The target is an aspartate aminotransferase family protein from a Gammaproteobacteria bacterium, possibly a single domain of it. The site is a helical, mostly polar surface, and the binder is a 117-residue nanobody.

Target sequence: MAAGLASLQAFDEDENLRINDLGQRLRKGFNQAFQQSGIKGQALGSGSLSNILFVEGEVANARQSFDSMLRAGEHSKLLHLLMLQKGIASASRLMYCTSTAMTEVEVTKAVTALHESLTELRPFLERDHPESLH

Starting nanobody: QVQLVESGGGLVQAGGSLRLSCAASGITFSNYAMAWYRQDPGKQRALVARIYPLGTTEYDDSVKGRFTISRDNAKNTVHLQMNSLKPEDTAVYYCNAWDLVRGGSYWGQGTQVTVSS

Predicted complex (target, then binder):
């Protein structure tokens, strides 16, 4: 038996660092997609967890975050469905987790899907919610 | 080395059609949104059509219903089918590859499209 407890603990820590790095790359790619789309929004989170919000800047308190989610309810539903249509599942509405089963390939697919989903969402926002656009 | 090579431009009568082609090399094609831009003298290049890796398209309003962008991921090519051409479609058309993951763009050298009245 070549693997000991210390080896298993080191392997788990290396894998956690990799998964967290993938999460950081996902948020970077998601934020770049928002910047390119001209839609007000961002990806926030830490480690393996990322959440998409239709708000810019630092989220300073729960009231500000809650008000933003209420105003963007239709946006969130539509984006969620568009991402699902492109094969990108979430842990909950617009919450994305990286996992041990993932590589840069899965991050690339998710970032690409967000670019395309935001492109499809933009005509709806131009028509019905121009305040959500830059 | 990235290369985008346009072809298919030329002179055509109003109401006619042209098909522009762009062959891409030196890129991972599935990471790129491909587009056609046009440039009028003294102006910045303007988007005509874009197609994303999963097939989402966008078009300038002036060409909707007349132009169709398509991509062949197996051959690393993108095409612009230009139907019902008008004299105002006269411009230099550029192929563009936009890296959706890393950012940045590459451009072809352009192909002239001239539509006579």
């Amino acid at each position: 038996m070549a693997a000991g407890l210390a080896s298993l603990q080191a392997f788990d820590e290396d894998e956690n660092l990799r998964i967290n790095d993938l999460g950081q790359r996902l948020r970077k790619g998601f934020n770049q997609a928002f910047q390119q789309s001209g839609i007000k929004g961002q990806a926030l989170g830490s480690g393996s967890l990322s959440n998409i919000l239709f708000v810019e800047g630092e989220v300073a308190n729960a009231r500000q975050s809650f008000d933003s989610m209420l105003r963007a309810g239709e946006h969130s539903k539509l984006l969620h469905l568009l991402m699902l249509q492109k094969g990108i599942a979430s842990a909950s509405r617009l919450m994305y987790c990286t996992s041990t089963a993932m590589t840069e390939v899965e991050v690339t697919k998710a970032v690409t899907a967000l670019h395309e989903s935001l492109t499809e969402l933009r005509p709806f926002l131009e028509r019905d919610h121009p305040e959500s656009l830059h | 080395q990235v290369q985008l090579v346009e072809s298919g431009g030329g002179l055509v009568q109003a109401g006619g059609s042209l098909r522009l082609s762009c062959a891409a090399s030196g890129i991972t094609f599935s990471n790129y949104a491909m587009a056609w831009y046009r440039q009028d003298p003294g102006k910045q290049r303007a988007l005509v059509a874009r197609i994303y890796p999963l097939g989402t398209t966008e078009y300038d309003d002036s060409v909707k219903g007349r132009f169709t962008i398509s991509r062949d991921n197996a051959k690393n090519t993108v095409h612009l089918q230009m139907n019902s051409l008008k004299p105002e479609d006269t411009a230099v058309y550029y192929c563009n590859a936009w890296d959706l993951v890393r950012g940045g763009s590459y451009w072809g050298q352009g192909t002239q499209v001239t539509v006579s009245s």

Numbering is sequential along each chain, not by an antibody scheme. All structures and binding effects here are inferred by computation, not observed.

In the starting design's CDR2, Tyr52 lies against target His115, Glu116 and Thr119, hydrogen bonding to the last. Binder Pro53 rests on target Thr112, and binder Leu54 on target Lys86, Thr112, Ala113 and Glu116. The backbones of binder Leu54, Gly55 and Thr56 hydrogen bond to target Glu116. The Thr56 side chain bonds to target Glu116 and Glu120 and, like binder Glu58, touches target Thr119.

In CDR3, Trp98 contacts target Gln36 and His115. Binder Leu100 meets that histidine through packing and a backbone hydrogen bond, and binder Val101 sits on target Thr108.

Step 1 makes the mutations Y52T, E58K and L100I, and ranks far lower than the start, which is the initial running best. The variant cannot be placed reliably, so its contacts are unknown. Threonine is probably too short to replace the tyrosine's packing and hydrogen bond to target Thr119.

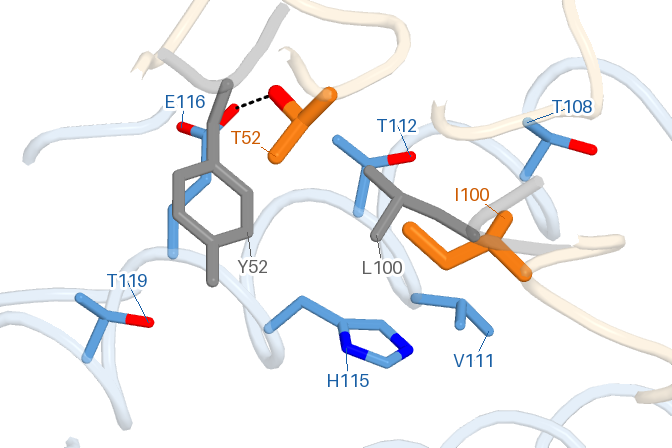
L100I and Y52T near target His115 and Thr119, with old side chains gray, new ones orange and target residues blue. These views use one predicted model apiece and draw its polar contacts as dashes; the text goes by what most predictions agree on, which may be fewer bonds.

Step 2 pairs P53D with E58V and ranks far lower. The original residues touch target Thr112 and Thr119, but no dependable complex emerges for their replacements. An aspartate near target Glu116 may be repelled.

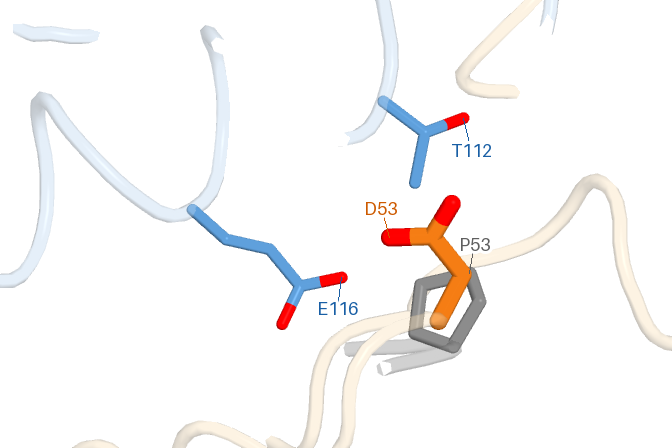
P53D laid onto the earlier pose, beside target Thr112 and Glu116.

With G55K, T56Q and L100K, step 3 ranks much lower. Its binding geometry is uncertain. All three original residues make backbone hydrogen bonds, to target Glu116 or His115, and longer side chains might distort the loops that present them.

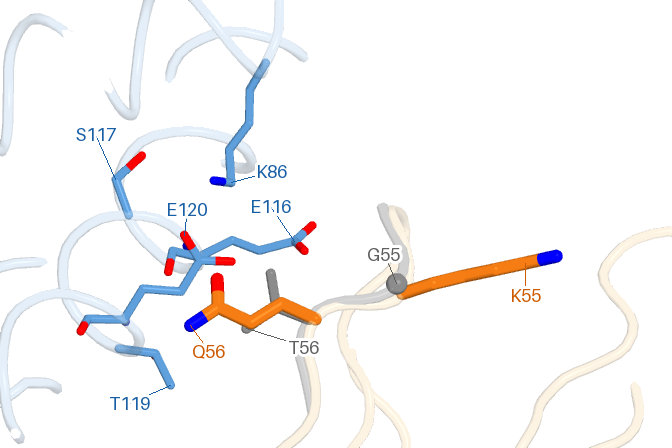
T56Q and G55K overlaid on the earlier pose, near target Glu116 and Glu120.

Step 4 brings N31S, T56V and E58G, and the design ranks far lower. Binder Val56 keeps the packing and backbone bond but has no hydroxyl for target Glu116 and Glu120. Binder Gly55 loses its bond to target Glu116, and binder Gly58 makes no stable contact. Binder position 31 only grazes target Thr108 either way, so the thinner hydrogen bond network is a likelier cause.

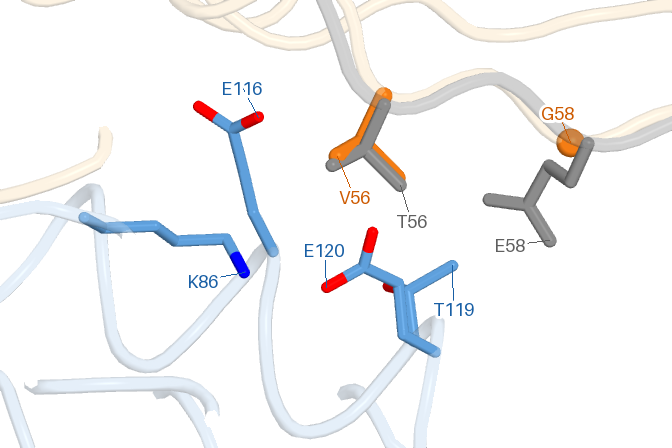
T56V and E58G with target Glu116, Thr119 and Glu120.

Y52H and P53S, in step 5, rank far lower. No trustworthy placement results. Histidine offers a smaller ring to the target surface around Thr119, and serine may loosen a loop that proline holds against target Thr112.

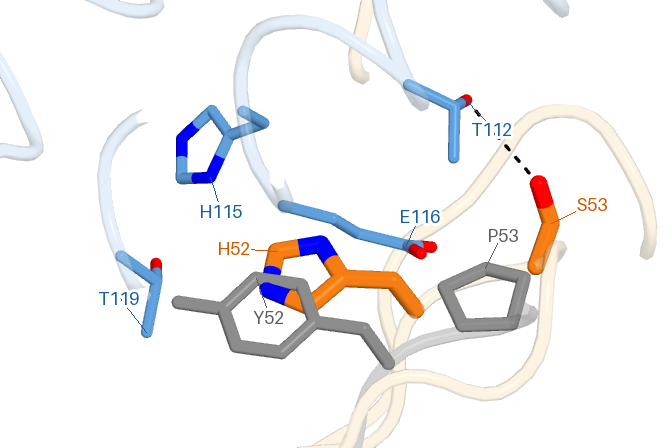
Y52H and P53S facing target Thr112, His115, Glu116 and Thr119.

Step 6 combines Y52R, L54V and L100M and ranks much lower, with its contacts unresolved. Arginine could in principle pair with target Glu116, but that apparently does not offset replacing a ring and two well-placed leucines.

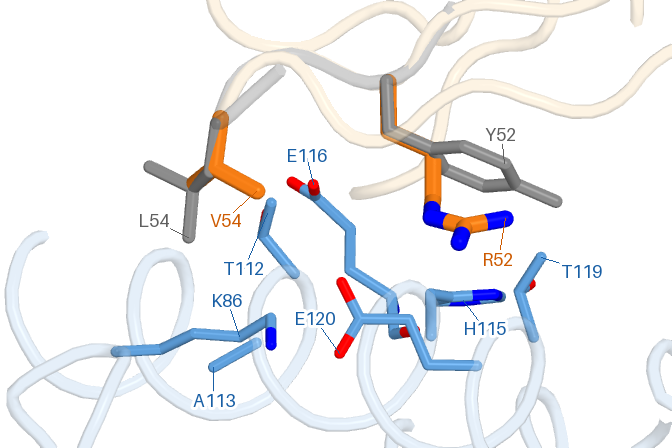
Y52R and L54V on the earlier pose, near target Lys86, Glu116 and Thr119.

Step 7 introduces S30N and W98L and ranks higher. Binder Leu98 still touches target Gln36 but not His115, while binder Asn30, like the serine, has no lasting contact. Binder Leu100 gains target Thr112 and binder Val101 gains target Val111, so a smaller residue may let CDR3 settle closer, though neither mutation is tested alone. Both carry forward into the running best.

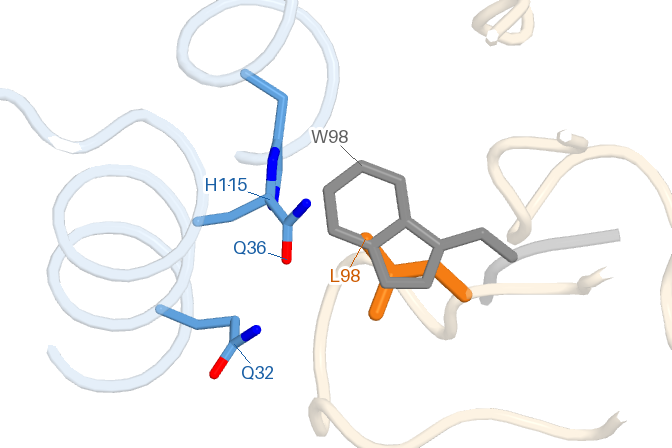
W98L with target Gln32, Gln36 and His115.

Step 8 applies L54Y, L98W and V101P, and the result ranks higher. Binder Tyr54 gives up leucine's contact with target Thr112, keeps Lys86 and Glu116, and adds a hydrogen bond to the Lys86 backbone. The restored binder Trp98 touches target Gln36, and binder Pro101 covers target Thr108 and Val111 as valine does. Binder Thr56 loses its bond to target Glu120. The new tyrosine bond and a stiffer CDR3 could each help. This becomes the running best, with Asn30 retained.

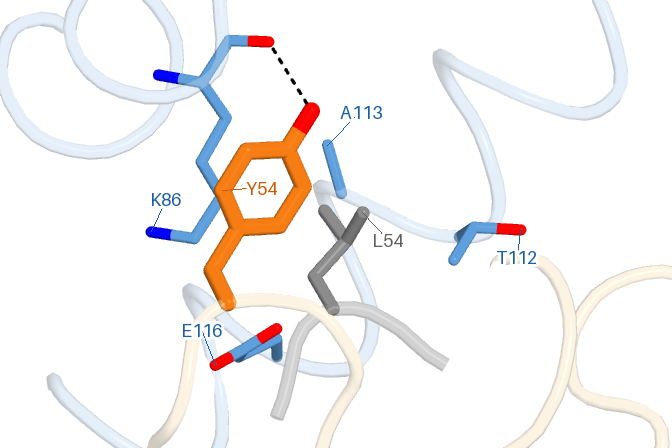
L54Y among target Lys86, Thr112, Ala113 and Glu116.

In step 9, Y54F and L100I rank far lower than the running best. Binder Phe54 packs more widely, adding target Lys109, Thr112 and Ala113, but cannot bond to the Lys86 backbone. Binder Ile100 keeps its packing yet loses the backbone bond to target His115, and binder Pro101 leaves target Val111. Extra nonpolar contact seems a poor exchange for these hydrogen bonds.

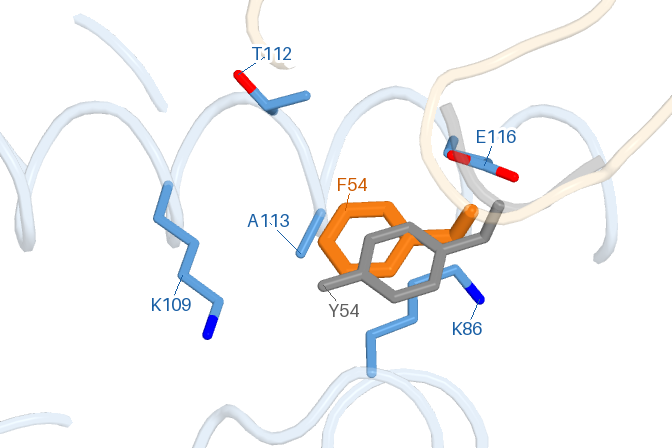
Y54F with target Lys86, Lys109, Thr112, Ala113 and Glu116.

Step 10, with Y52F, P53V and P101I, ranks lower. Binder Phe52 packs against target His115, Glu116 and Thr119 without the bond to Thr119. Binder Val53 trades contact with target Thr112 for a backbone bond to Glu116, and binder Ile101 keeps proline's partners. Binder Tyr54 shifts its bond from the backbone of target Lys86 to that of Lys109 and picks up Ala113. Keeping a large ring at binder position 52 may limit the damage.

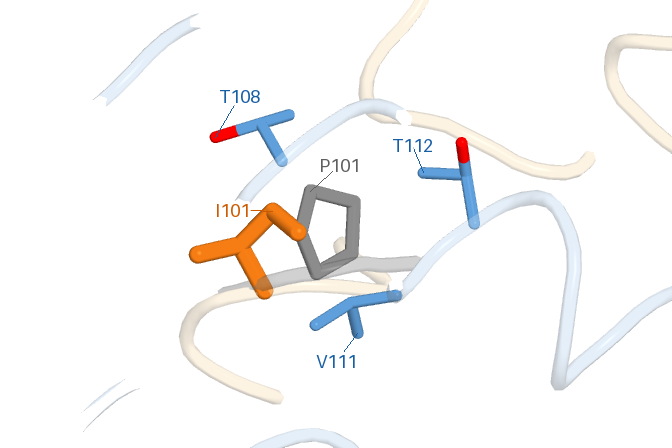
P101I against target Thr108, Val111 and Thr112.

Y52D and G55H make up step 11, which ranks far lower and yields no reliable complex. Aspartate would put negative charge where the ring meets target Glu116, and histidine may strain the glycine turn.

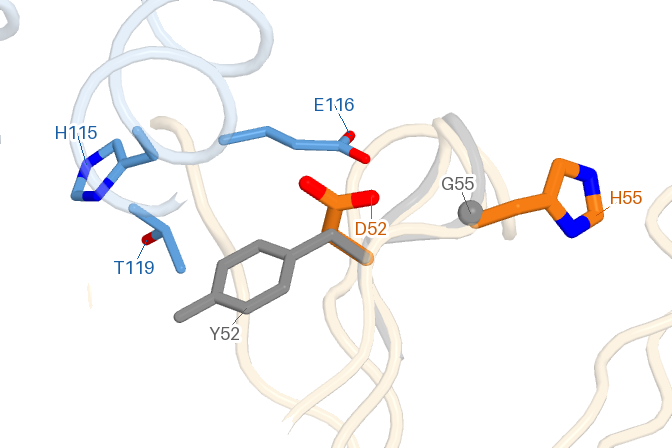
Y52D and G55H superposed on the earlier pose, by target His115, Glu116 and Thr119.

Step 12 tries P53N, G55Y and E58H and ranks much lower. Its interface is undefined. Losing both proline and glycine plausibly reshapes the stretch of CDR2 that meets target Thr112 and Glu116.

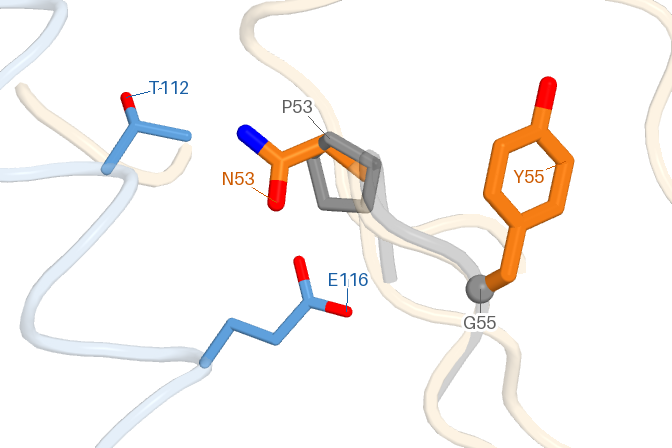
P53N and G55Y on the earlier pose, with target Thr112 and Glu116.

After T56S, E58L and L100F, step 13 ranks far lower, without a convincing placement. Serine keeps a hydroxyl for target Glu116, so that group alone appears insufficient here. Phenylalanine may be too bulky for leucine's place against target Thr112 and His115.

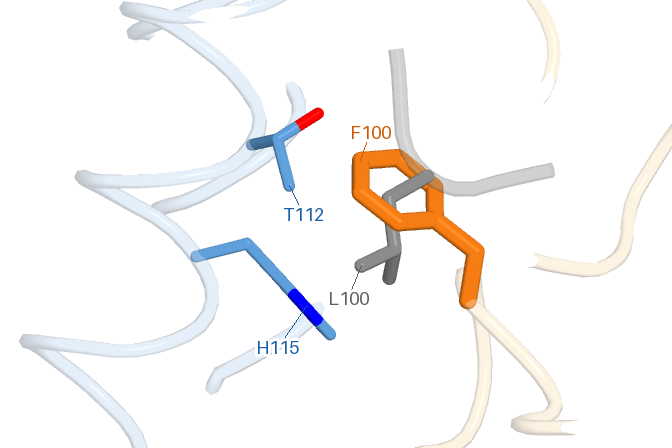
L100F next to target Thr112 and His115.

Step 14 carries Y52T, P53T and T56K and ranks far lower. Lysine might seem suited to target Glu116 and Glu120, but no credible complex supports a salt bridge. The binder also gives up the side chains that bond to target Thr119 and Glu116.

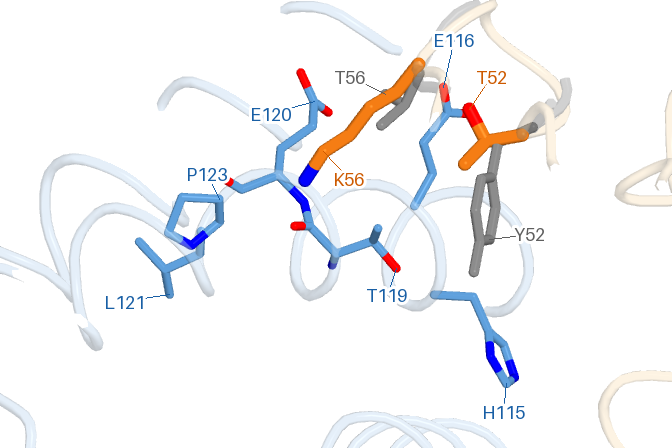
Y52T and T56K overlaid on the earlier pose, near target Glu116, Thr119 and Glu120.

For step 15 the mutations are Y52N, P53F and G55R, and the design ranks much lower. Its contacts cannot be assigned. Removing the ring from target Thr119 while adding bulk near Thr112 and Glu116 probably spoils the fit of CDR2.

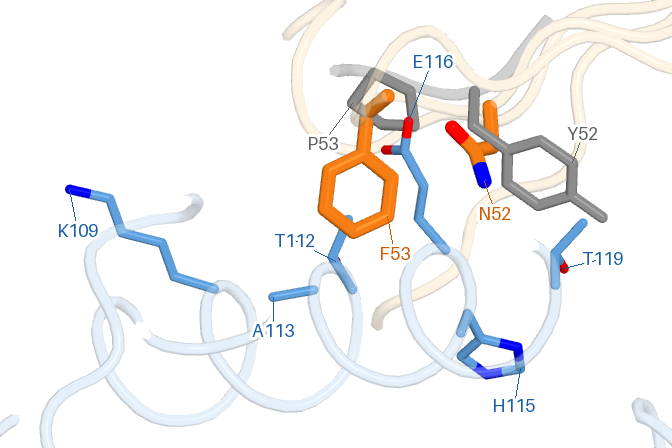
Y52N and P53F on the earlier pose, with target Thr112, Glu116 and Thr119.

Y54R, T56G and P101V rank far lower in step 16, with no settled binding mode. Valine at binder position 101 is tolerated earlier, so suspicion falls on CDR2. Arginine brings positive charge near target Lys86, and glycine has no side chain to bond to target Glu116.

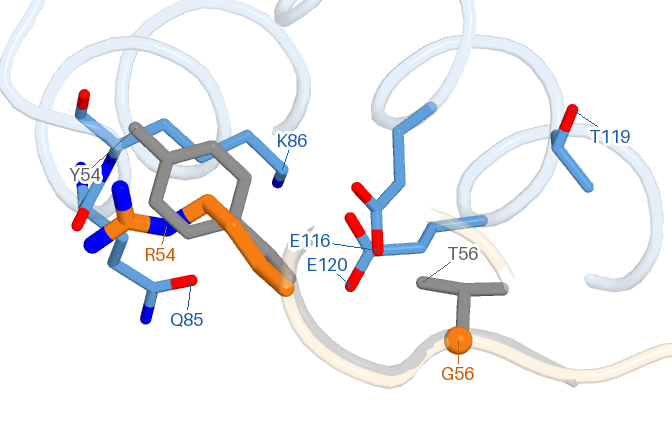
Y54R and T56G laid onto the earlier pose, near target Lys86, Glu116 and Glu120.

Step 17 joins Y52N to P101F and ranks far lower. The nanobody's position is unclear. Asparagine is unlikely to match tyrosine's reach to target Thr119, and phenylalanine may crowd target Thr108 and Val111.

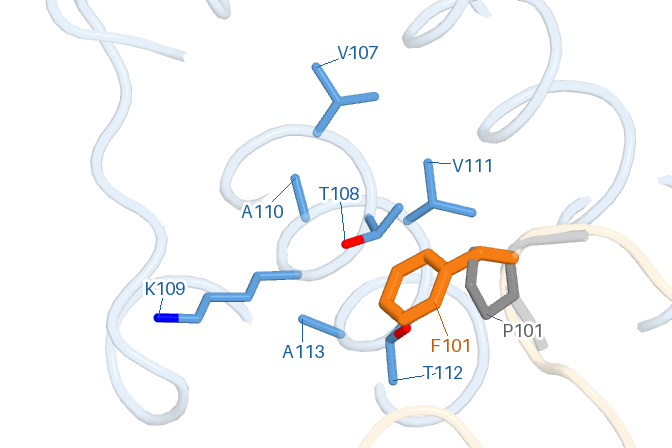
P101F superposed on the earlier pose, by target Thr108 and Val111.

With P53T and L100H, step 18 ranks much lower and gives no dependable structure. Both original residues lie on target Thr112, and the leucine also on His115, so more polar replacements may pack less well.

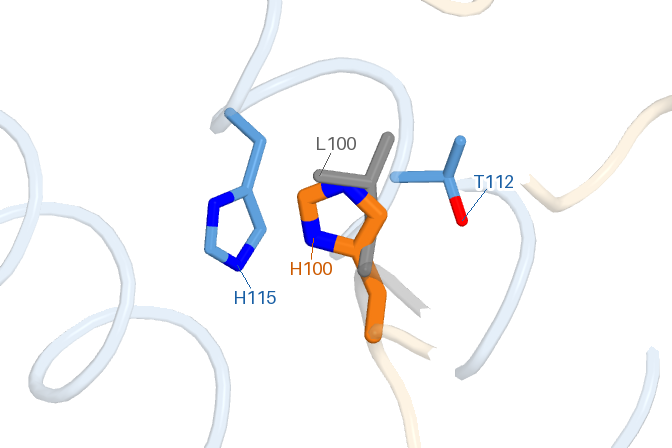
L100H on the earlier pose, beside target Thr112 and His115.

The overall best is the step 8 design, which differs from the start by S30N, L54Y and V101P. It ranks far higher than the start, and its interface is predicted with moderate confidence.

Final nanobody: QVQLVESGGGLVQAGGSLRLSCAASGITFNNYAMAWYRQDPGKQRALVARIYPYGTTEYDDSVKGRFTISRDNAKNTVHLQMNSLKPEDTAVYYCNAWDLPRGGSYWGQGTQVTVSS

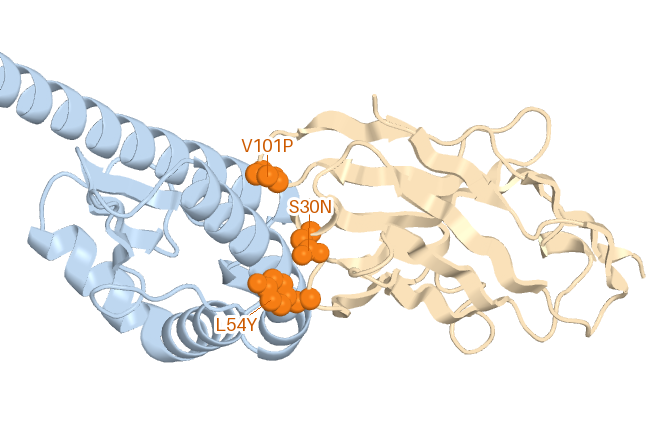
The final complex, with the target pale blue, the binder pale orange and the S30N, L54Y and V101P side chains as orange spheres.

The predictions favor a CDR2 that surrounds target Glu116 with backbone hydrogen bonds from binder positions 54 to 56. Binder Pro53 and Gly55 probably maintain that shape, and binder Thr56 adds a hydroxyl. Tyrosine is favored at binder positions 52 and 54, where it combines ring packing with bonds to target Thr119 and the Lys86 backbone, respectively. Binder Glu58 also stays on target Thr119, though that contact does not explain a preference for glutamate.

In CDR3, the predictions favor Leu100, with its backbone bond to target His115, and a compact nonpolar residue at binder position 101 over target Thr108 and Val111. Binder position 98 reaches target Gln36 with either tryptophan or leucine.

Predicted binding suffers in designs that add charge to binder positions 52 to 56, put bulk at 55, strip hydrogen-bonding hydroxyls or replace Leu100. Because the mutations always come in groups, these preferences describe combinations, and the share of each position remains an inference.